An antibody Fv against a Micromonospora anti-sigma factor antagonist

The starting design was an antibody Fv that sat against a largely helical patch of an anti-sigma factor antagonist from Micromonospora and the loop beside it. All structures and binding outcomes here came from computation, not experiment.

Target sequence: MSVVGDRFVSMEQRDDRLHMEITVADHAVEMRATGEVDIATVGAFRSALWAAPARPALRLDLSGVSLLSAAGVRALVAAHLRVRARGGELVLLRPDPVVERVLRATGLHRVIPIVDPCSDRELVPC

Starting design: VH: QVQLQQPGAELVKPGTSMKLSCKASGYDITGHFMHWVKQRPGQGLEWIGMIQPLLGFIKYNENFKSKATLTVDKSSSTAYMQFSSLTSEDSAVYYCVRDYDDESDSSLLFLYWGQGTTLTVSS VL: DIVLTQSPASLAVSLGQRATISCRASESVIWSGEIGLHWYQQKPGQPPKLLIFRASSLQSGIPVRFSGSGSRTDFTLTINPVEADDVATYYCHQGNPNSLTFGSGTKLEIK

Modelled complex:
């Protein structure tokens, strides 16, 4: 694959279905996913999670995620295991109701904390 | 209704390898966490590990990482724990336990227990 | 690892009296916004049976004479009144998926 300016139009359109933003702080990596996580985009999702530097927390904001496939769920498991192996904790923030239902139906909420900082379900202050 | 069926007793010699079974009925074994718990005679409970095949999730207590291997066979609805090399310290009752799966609960808790397999490792 | 310290190790109580069993955690047992402290009863030759979950919620089919209380690190199981059927060993358990641990147990006997 070669890169030439706007030369990634079709790759950018596949990547544009999923956008990943990363902010690194002393005690946490803050990450936001926007779009759809499915078989076509999960590679980008995994790559962003893998690239996160080690911190006590990796906080992944899912509020912009409209679809989370089985492949996306497995990518979250892999990220969780990697973050734990490096001494940190993966935390999922603000999944919309559809995504949260997927996380709970698969049982992932039993091993990865799900929080909403501005919800009555949250213990973390806004 | 969830049921977990285990053999009642197994007698084996030291140094052998063995696979304990736990046959699940009343649910899809691949979609839920299965735990294994050890209890030596007159002693407390030790968590060995857990497996959830659909998630691709396996986690071991560090004390058992070199001793036990957890697997699930979907076609027979059977969970297995295989020992690497048995010693007299492995003589215990071993329980398989299905995690309670209420979507409203977040922490792991043990509702559905097998009857346990009494493993005796003796010359 | 979260260490659970139960006291006493054994307890003898007269029929009709109150039994109190303590469980102390080395750190908070709150995980993902919930108290992950549970109580089990085990009779000889049987698997453990869930009595109380999330510190204070009574499991279906368990008599109301069993109750639980506590917060963060200090928890109590109370049996009042004690009946002959309550002779068993009682365990606390915390369900943090990163450090699943049990208390050492408390054996209840009738005087």
């Amino acid at each position: 694959m070669s890169v030439v300016g706007d030369r990634f139009v079709s790759m950018e359109q596949r990547d544009d279905r999923l956008h990943m933003e990363i902010t690194v702080a002393d005690h946490a990596v803050e990450m936001r996913a926007t779009g759809e996580v499915d078989i076509a985009t999960v590679g980008a999702f995994r790559s962003a999670l893998w690239a996160a530097p080690a911190r006590p927390a990796l906080r992944l904001d899912l509020s912009g995620v409209s679809l989370l496939s089985a492949a996306g769920v497995r990518a979250l498991v892999a990220a969780h295991l990697r973050v734990r192996a490096r001494g940190g904790e993966l935390v999922l923030l603000r999944p919309d109701p559809v995504v949260e239902r997927v996380l709970r139906a698969t049982g992932l909420h039993r091993v990865i904390p799900i929080v909403d900082p501005c919800s009555d379900r949250e213990l973390v202050p806004c | 209704q969830v049921q977990l069926q285990q053999p009642g007793a197994e007698l084996v010699k030291p140094g052998t390898s063995m696979k304990l079974s736990c046959k699940a009925s009343g649910y899809d074994i691949t979609g839920h966490f299965m735990h294994w718990v050890k209890q030596r005679p007159g002693q407390g409970l030790e968590w060995i590990g857990m497996i959830q095949p659909l998630l691709g999730f396996i986690k071991y207590n560090e004390n058992f990482k070199s001793k036990a291997t957890l697997t699930v066979d979907k076609s027979s609805s059977t969970a297995y724990m295989q020992f690497s090399s048995l010693t007299s310290e492995d003589s215990a009752v071993y329980y398989c336990v299905r995690d309670y799966d209420d979507e409203s609960d977040s922490s792991l808790l043990f509702l559905y227990w097998g009857q346990g397999t009494t493993l005796t490792v003796s010359s | 690892d979260i260490v659970l310290t139960q006291s006493p190790a054994s307890l003898a109580v007269s029929l009709g009296q109150r039994a109190t069993i303590s469980c102390r955690a080395s750190e908070s047992v709150i995980w993902s916004g919930e108290i992950g402290l549970h109580w089990y009863q085990q009779k000889p030759g049987q698997p453990p049976k869930l009595l109380i979950f999330r510190a204070s919620s009574l499991q279906s089919g368990i008599p109301v004479r069993f109750s639980g209380s506590g917060s963060r690190t200090d928890f109590t199981l109370t049996i009042n009144p004690v009946e002959a059927d309550d002779v068993a060993t009682y365990y606390c358990h915390q369900g943090n998926p990163n450090s699943l641990t049990f208390g050492s147990g408390t054996k209840l006997e009738i005087k």

Numbering is sequential along each chain, with H: and L: marking the antibody's heavy and light chains and target residues left unprefixed. CDR-H3 ran along Arg104, His109 and Arg110, while hydrophobic side chains from both chains gathered around Val111. Each mutant was made from, and compared with, the best design so far, called the template.

The first mutant combined H:F33Y and H:S106A. H:Phe33 had packed on Gly107 and Val111, while H:Ser106 grazed Arg104, His109 and Arg110. Predicted binding fell sharply, and no reliable pose emerged. A hydroxyl may have suited the nonpolar contact poorly, but the substitutions were not separated.

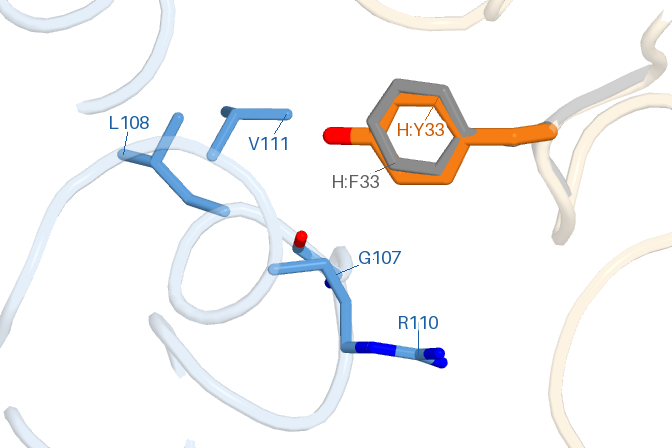
H:F33Y laid onto the template's pose near Gly107 and Val111, with the old side chain gray, the new one orange and target residues blue. These views use one predicted model apiece and draw its polar contacts as dashes; the text follows the consensus of the predictions, so the two can differ.

H:Y100W and H:E103P altered residues that made backbone hydrogen bonds to Arg110 and Arg104, respectively; the glutamate also packed on Arg104. This mutant was predicted to bind more strongly and became the template. Those contacts survived, and H:Pro103 added a backbone bond to His109. Proline may have stiffened the loop favorably, though tryptophan could share the credit.

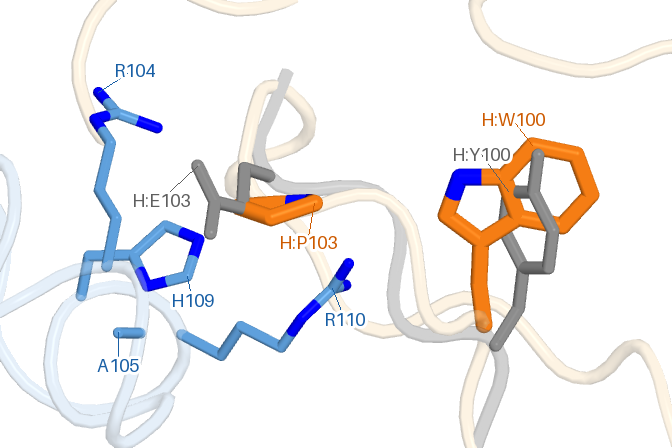
H:E103P and H:Y100W with Arg104, His109 and Arg110.

H:L108W enlarged a side chain that packed on Arg110. Its modelled binding was weaker than the template's. Tryptophan still lay on Arg110 and H:Leu55 gained Thr106, but H:Phe57 lost its packing on Val77, His80 and Leu81. The bulkier ring probably shifted the fit.

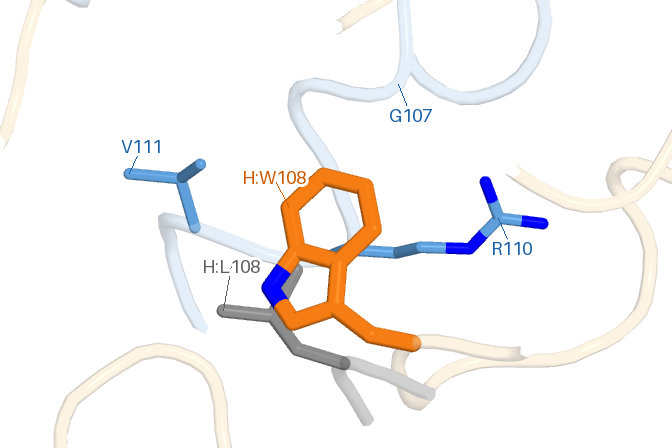
H:L108W with Gly107, Arg110 and Val111.

Next came H:I58V with L:W31Y. H:Ile58 had only brushed Leu81, whereas L:Trp31 covered the stretch from His109 to Pro113. The pair greatly reduced predicted affinity. Valine still brushed Leu81, but tyrosine retained only Arg110 and Pro113, and H:Phe57 lost His80 and Leu81. The smaller aromatic surface was the likelier cause.

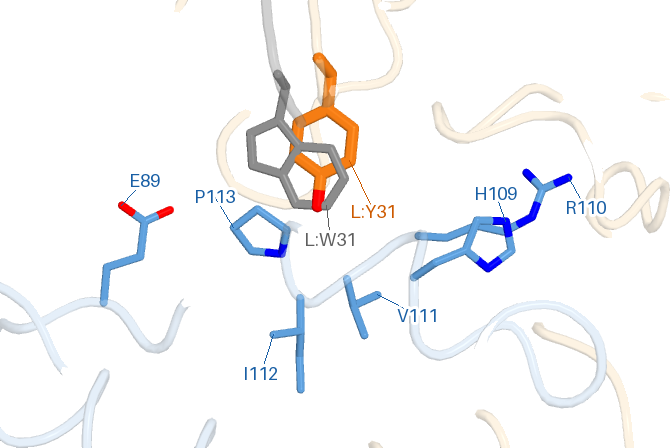
L:W31Y beside the stretch from His109 to Pro113.

H:W100Y restored the original tyrosine where tryptophan's backbone bonded to Arg110, and L:N98D replaced an asparagine that packed on and hydrogen-bonded to Arg84. Computed affinity was much diminished. The Fv adopted a different pose, with H:Tyr100 making no lasting contact and L:Asp98 bonding to Ser69, Ala70 and Ala71. The seemingly natural pairing of aspartate with Arg84 did not form.

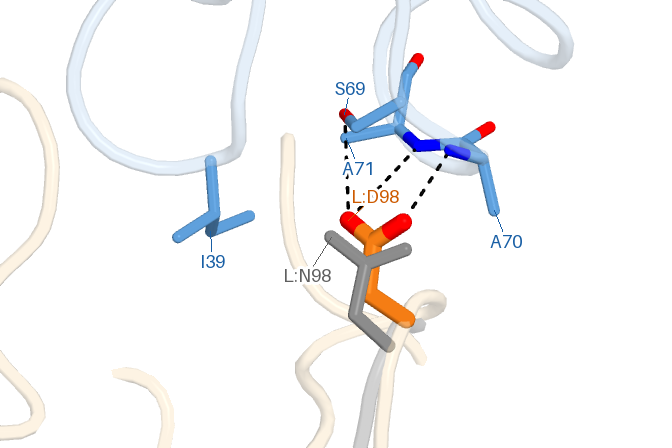
L:N98D near Ser69, Ala70 and Ala71, with the template laid onto the mutant's pose.

H:S106N changed the serine that grazed Arg104, His109 and Arg110. Predicted binding improved, and the substitution was carried forward. Asparagine hydrogen-bonded to Arg104 and made a backbone bond to Arg110. Its longer amide side chain apparently reached a partner that serine could not hold.

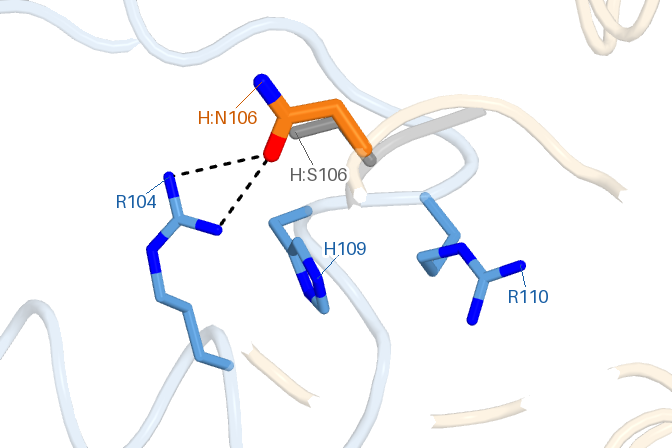
H:S106N with Arg104, His109 and Arg110.

H:L108W, replacing the leucine against Arg110, was then tried on this template. The mutant was expected to bind less strongly. Tryptophan kept the packing, H:Leu55 reached Thr106 and H:Asp102 gained a backbone bond to Arg110. However, H:Trp100 and H:Asn106 lost theirs, and H:Phe57 left Leu81, again suggesting that bulk disturbed the surrounding contacts.

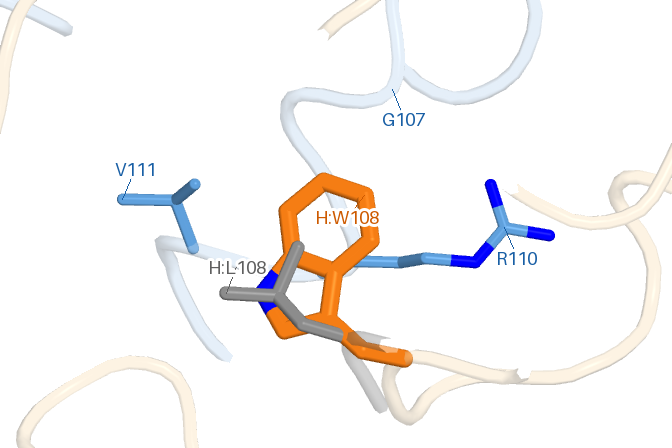
H:L108W among Gly107, Arg110 and Val111.

Another mutant paired H:L108W, at the same Arg110 contact, with H:D105S, where aspartate made backbone bonds to His109 and Arg110. Its modelled binding was far weaker than the template's. Serine kept those bonds, but H:Pro103 lost its bond to His109 and H:Phe57 again left Leu81. Since H:L108W alone had cost less, the aspartate's side chain probably mattered, perhaps by offsetting the nearby positive charge.

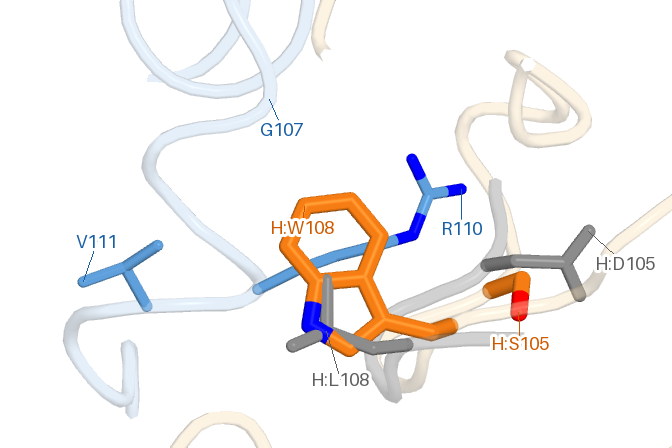
H:D105S and H:L108W with Gly107, Arg110 and Val111.

H:F33K replaced the ring that now packed on Gly107, Arg110 and Val111. It cut predicted affinity severely and left no dependable pose. Like the earlier tyrosine, lysine brought a polar group to a site that seemed to favor a nonpolar ring, and it also placed positive charge near Arg110.

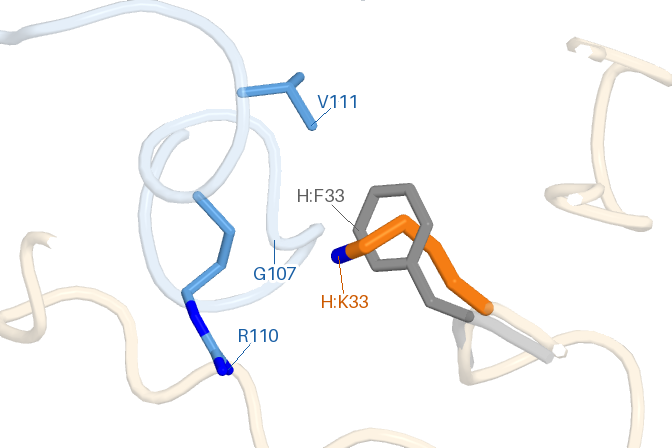
H:F33K laid onto the template's pose near Gly107, Arg110 and Val111.

H:D99N and L:P97V changed an aspartate salt-bridged to Arg110 and a proline packed on Val111. Computed affinity dropped steeply, and the Fv could not be placed with confidence. Losing the charge pair was a plausible cause, as was loosening CDR-L3.

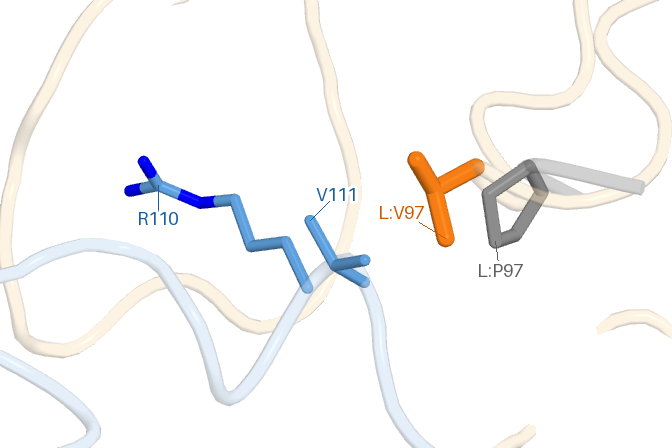
L:P97V with Arg110 and Val111.

H:Q52N shortened a glutamine bonded to the Thr106 backbone, while H:W100Y replaced the tryptophan whose backbone bonded to Arg110. Predicted binding was greatly reduced. The Fv moved, bringing H:Asn52 to Pro56 and Gly87, and H:Tyr100 to Val3. Asparagine may have been too short for Thr106, although both mutants that changed pose shared H:W100Y.

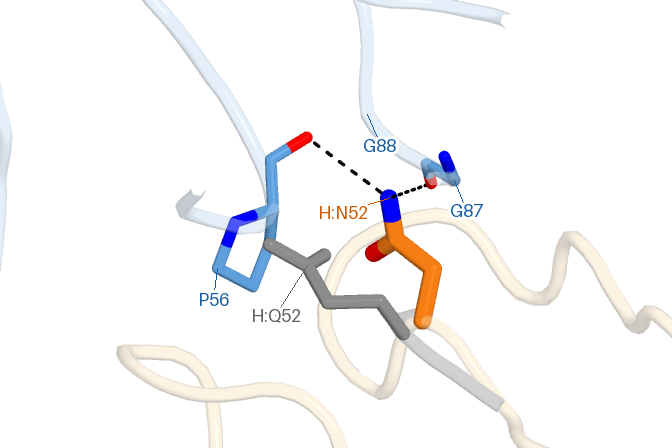
H:Q52N near Pro56 and Gly87, with the template laid onto the mutant's pose.

H:D105S, at the backbone contact with His109 and Arg110, was next combined with L:S32K. L:Ser32 had packed on Pro113 and bonded to the Ile114 backbone. The mutant was predicted to bind far less strongly and had no convincing pose. Both substitutions made the Fv more positive, which probably suited this arginine-rich surface poorly.

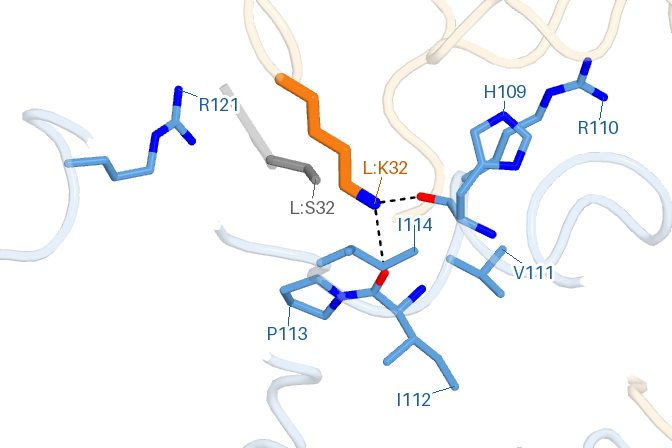
L:S32K with Arg110, Pro113, Ile114 and Arg121.

H:L108E put an acid in place of the leucine packed on Arg110. Modelled binding was much weaker than the template's, with no reliable pose. Together with the tryptophan mutants, this suggested that the position needed a moderately sized hydrophobic group, for which opposite charge was no substitute.

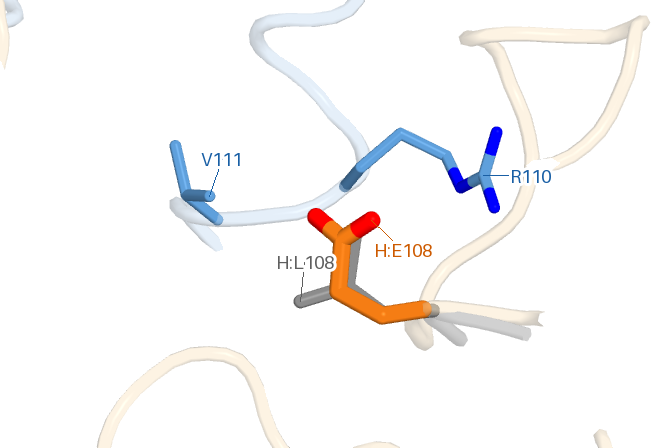
H:L108E laid onto the template's pose beside Arg110 and Val111.

L:N98G removed the side chain that packed on and bonded to Arg84. It lowered predicted affinity. Glycine made no persistent contact, and H:Asp105 and H:Asn106 lost backbone bonds to Arg110. H:Lys59 no longer lay near the like-charged Arg84, but that relief apparently did not repay the lost anchor.

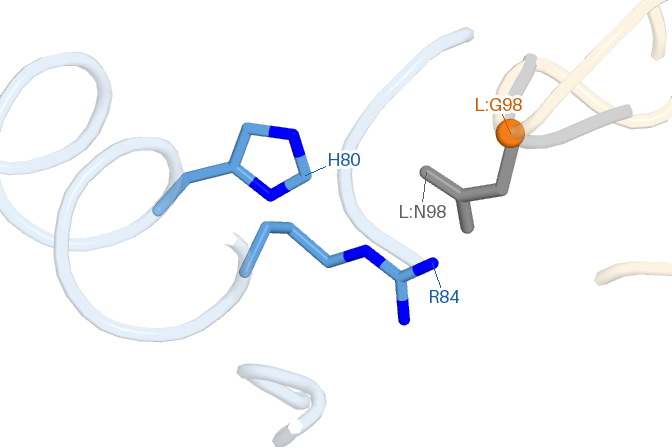
L:N98G with His80 and Arg84.

H:S107E and L:I30Y replaced a serine whose backbone bonded to Arg110 and an isoleucine with no regular target contact. Computed affinity was far below the template's, and no pose could be trusted. The contacts did not explain why, though either larger residue might have distorted its loop.

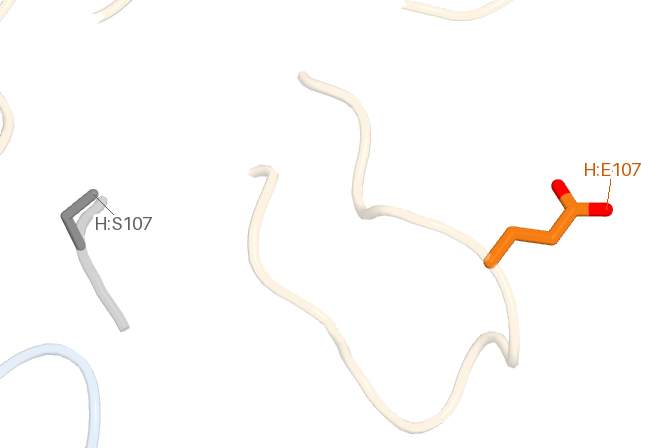
H:S107E laid onto the template's pose, with no target residue close enough to be drawn.

H:D101E lengthened an aspartate that lightly touched Arg110, and L:I30S changed the same noncontacting isoleucine. Predicted binding fell heavily, leaving the pose unresolved. Neither residue's contacts accounted for this, but L:Ile30 may have supported the loop carrying L:Trp31.

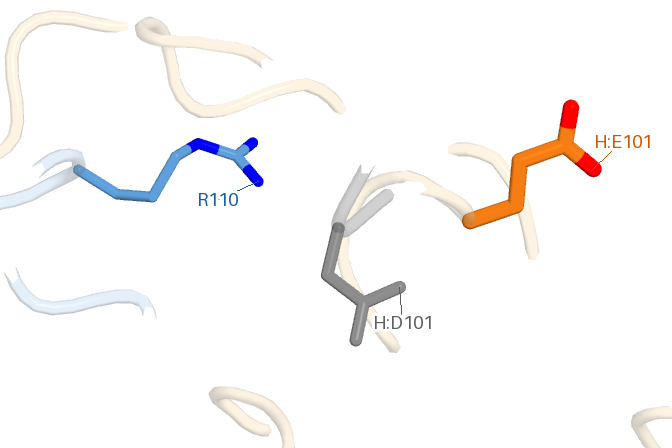
H:D101E laid onto the template's pose beside Arg110.

H:Q52K and H:F57Y altered the glutamine bonded to the Thr106 backbone and the ring packed on Val77, Leu81 and Val111. This mutant was predicted to bind more strongly and became the template. Lysine kept the Thr106 bond, tyrosine exchanged Val77 for His80, and H:Phe33 lost Gly107. Lysine's reach and amino group plausibly suited a backbone carbonyl, and tyrosine the more polar histidine, but neither was tested alone.

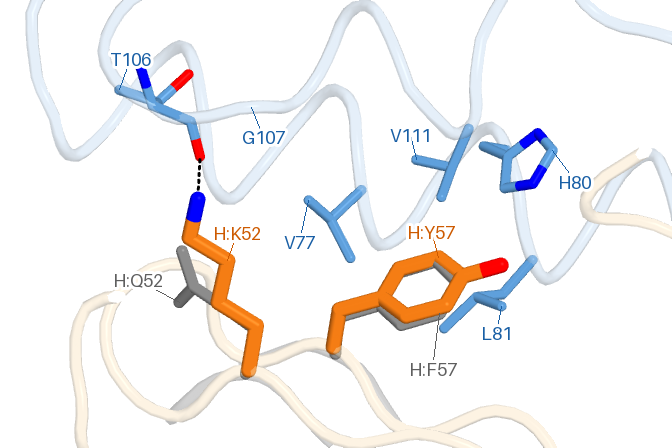
H:F57Y and H:Q52K with Val77, His80, Leu81, Thr106 and Val111.

That mutant was the best overall, carrying H:Q52K, H:F57Y, H:Y100W, H:E103P and H:S106N. Its interface was confidently modelled, and its predicted binding was far stronger than the starting design's.

Final design: VH: QVQLQQPGAELVKPGTSMKLSCKASGYDITGHFMHWVKQRPGQGLEWIGMIKPLLGYIKYNENFKSKATLTVDKSSSTAYMQFSSLTSEDSAVYYCVRDWDDPSDNSLLFLYWGQGTTLTVSS VL: DIVLTQSPASLAVSLGQRATISCRASESVIWSGEIGLHWYQQKPGQPPKLLIFRASSLQSGIPVRFSGSGSRTDFTLTINPVEADDVATYYCHQGNPNSLTFGSGTKLEIK

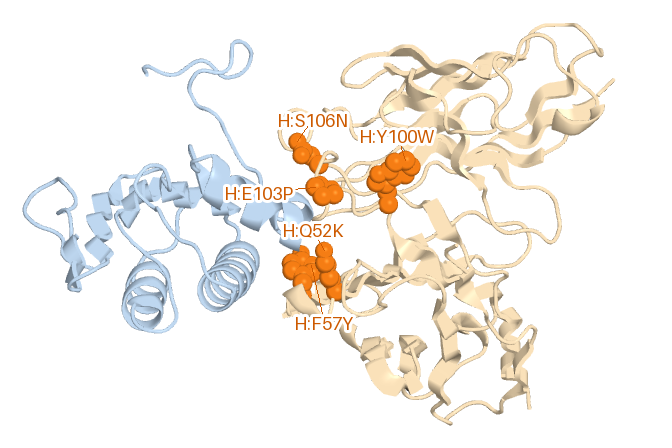
The final complex, with the target pale blue, the Fv pale orange and side chains that differ from the start as orange spheres.

The predictions favored a binder built around Arg110 and Val111. Arg110 took salt bridges from H:Asp99 and H:Asp101, packing from H:Leu108, and backbone bonds from H:Asp105, H:Asn106 and H:Ser107. Val111 was enclosed by H:Phe33, H:Tyr57, L:Pro97 and the broad ring of L:Trp31. Around this core, the preferred design had neutral amides at H:106 for Arg104 and L:98 for Arg84, a long hydrogen-bond donor at H:52 for Thr106, a small polar residue at L:32, and tryptophan at H:100 together with proline at H:103.

The predictions argued against bulk or charge at H:108, lysine at H:33 and glycine at L:98. Less certainly, because the evidence came from paired substitutions, they discouraged removing CDR-H3 acids, shrinking L:Trp31 or replacing L:Ile30. Despite the target's many arginines, no mutant with an added acid was favored, and shape and hydrogen-bond geometry appeared to matter as much as charge.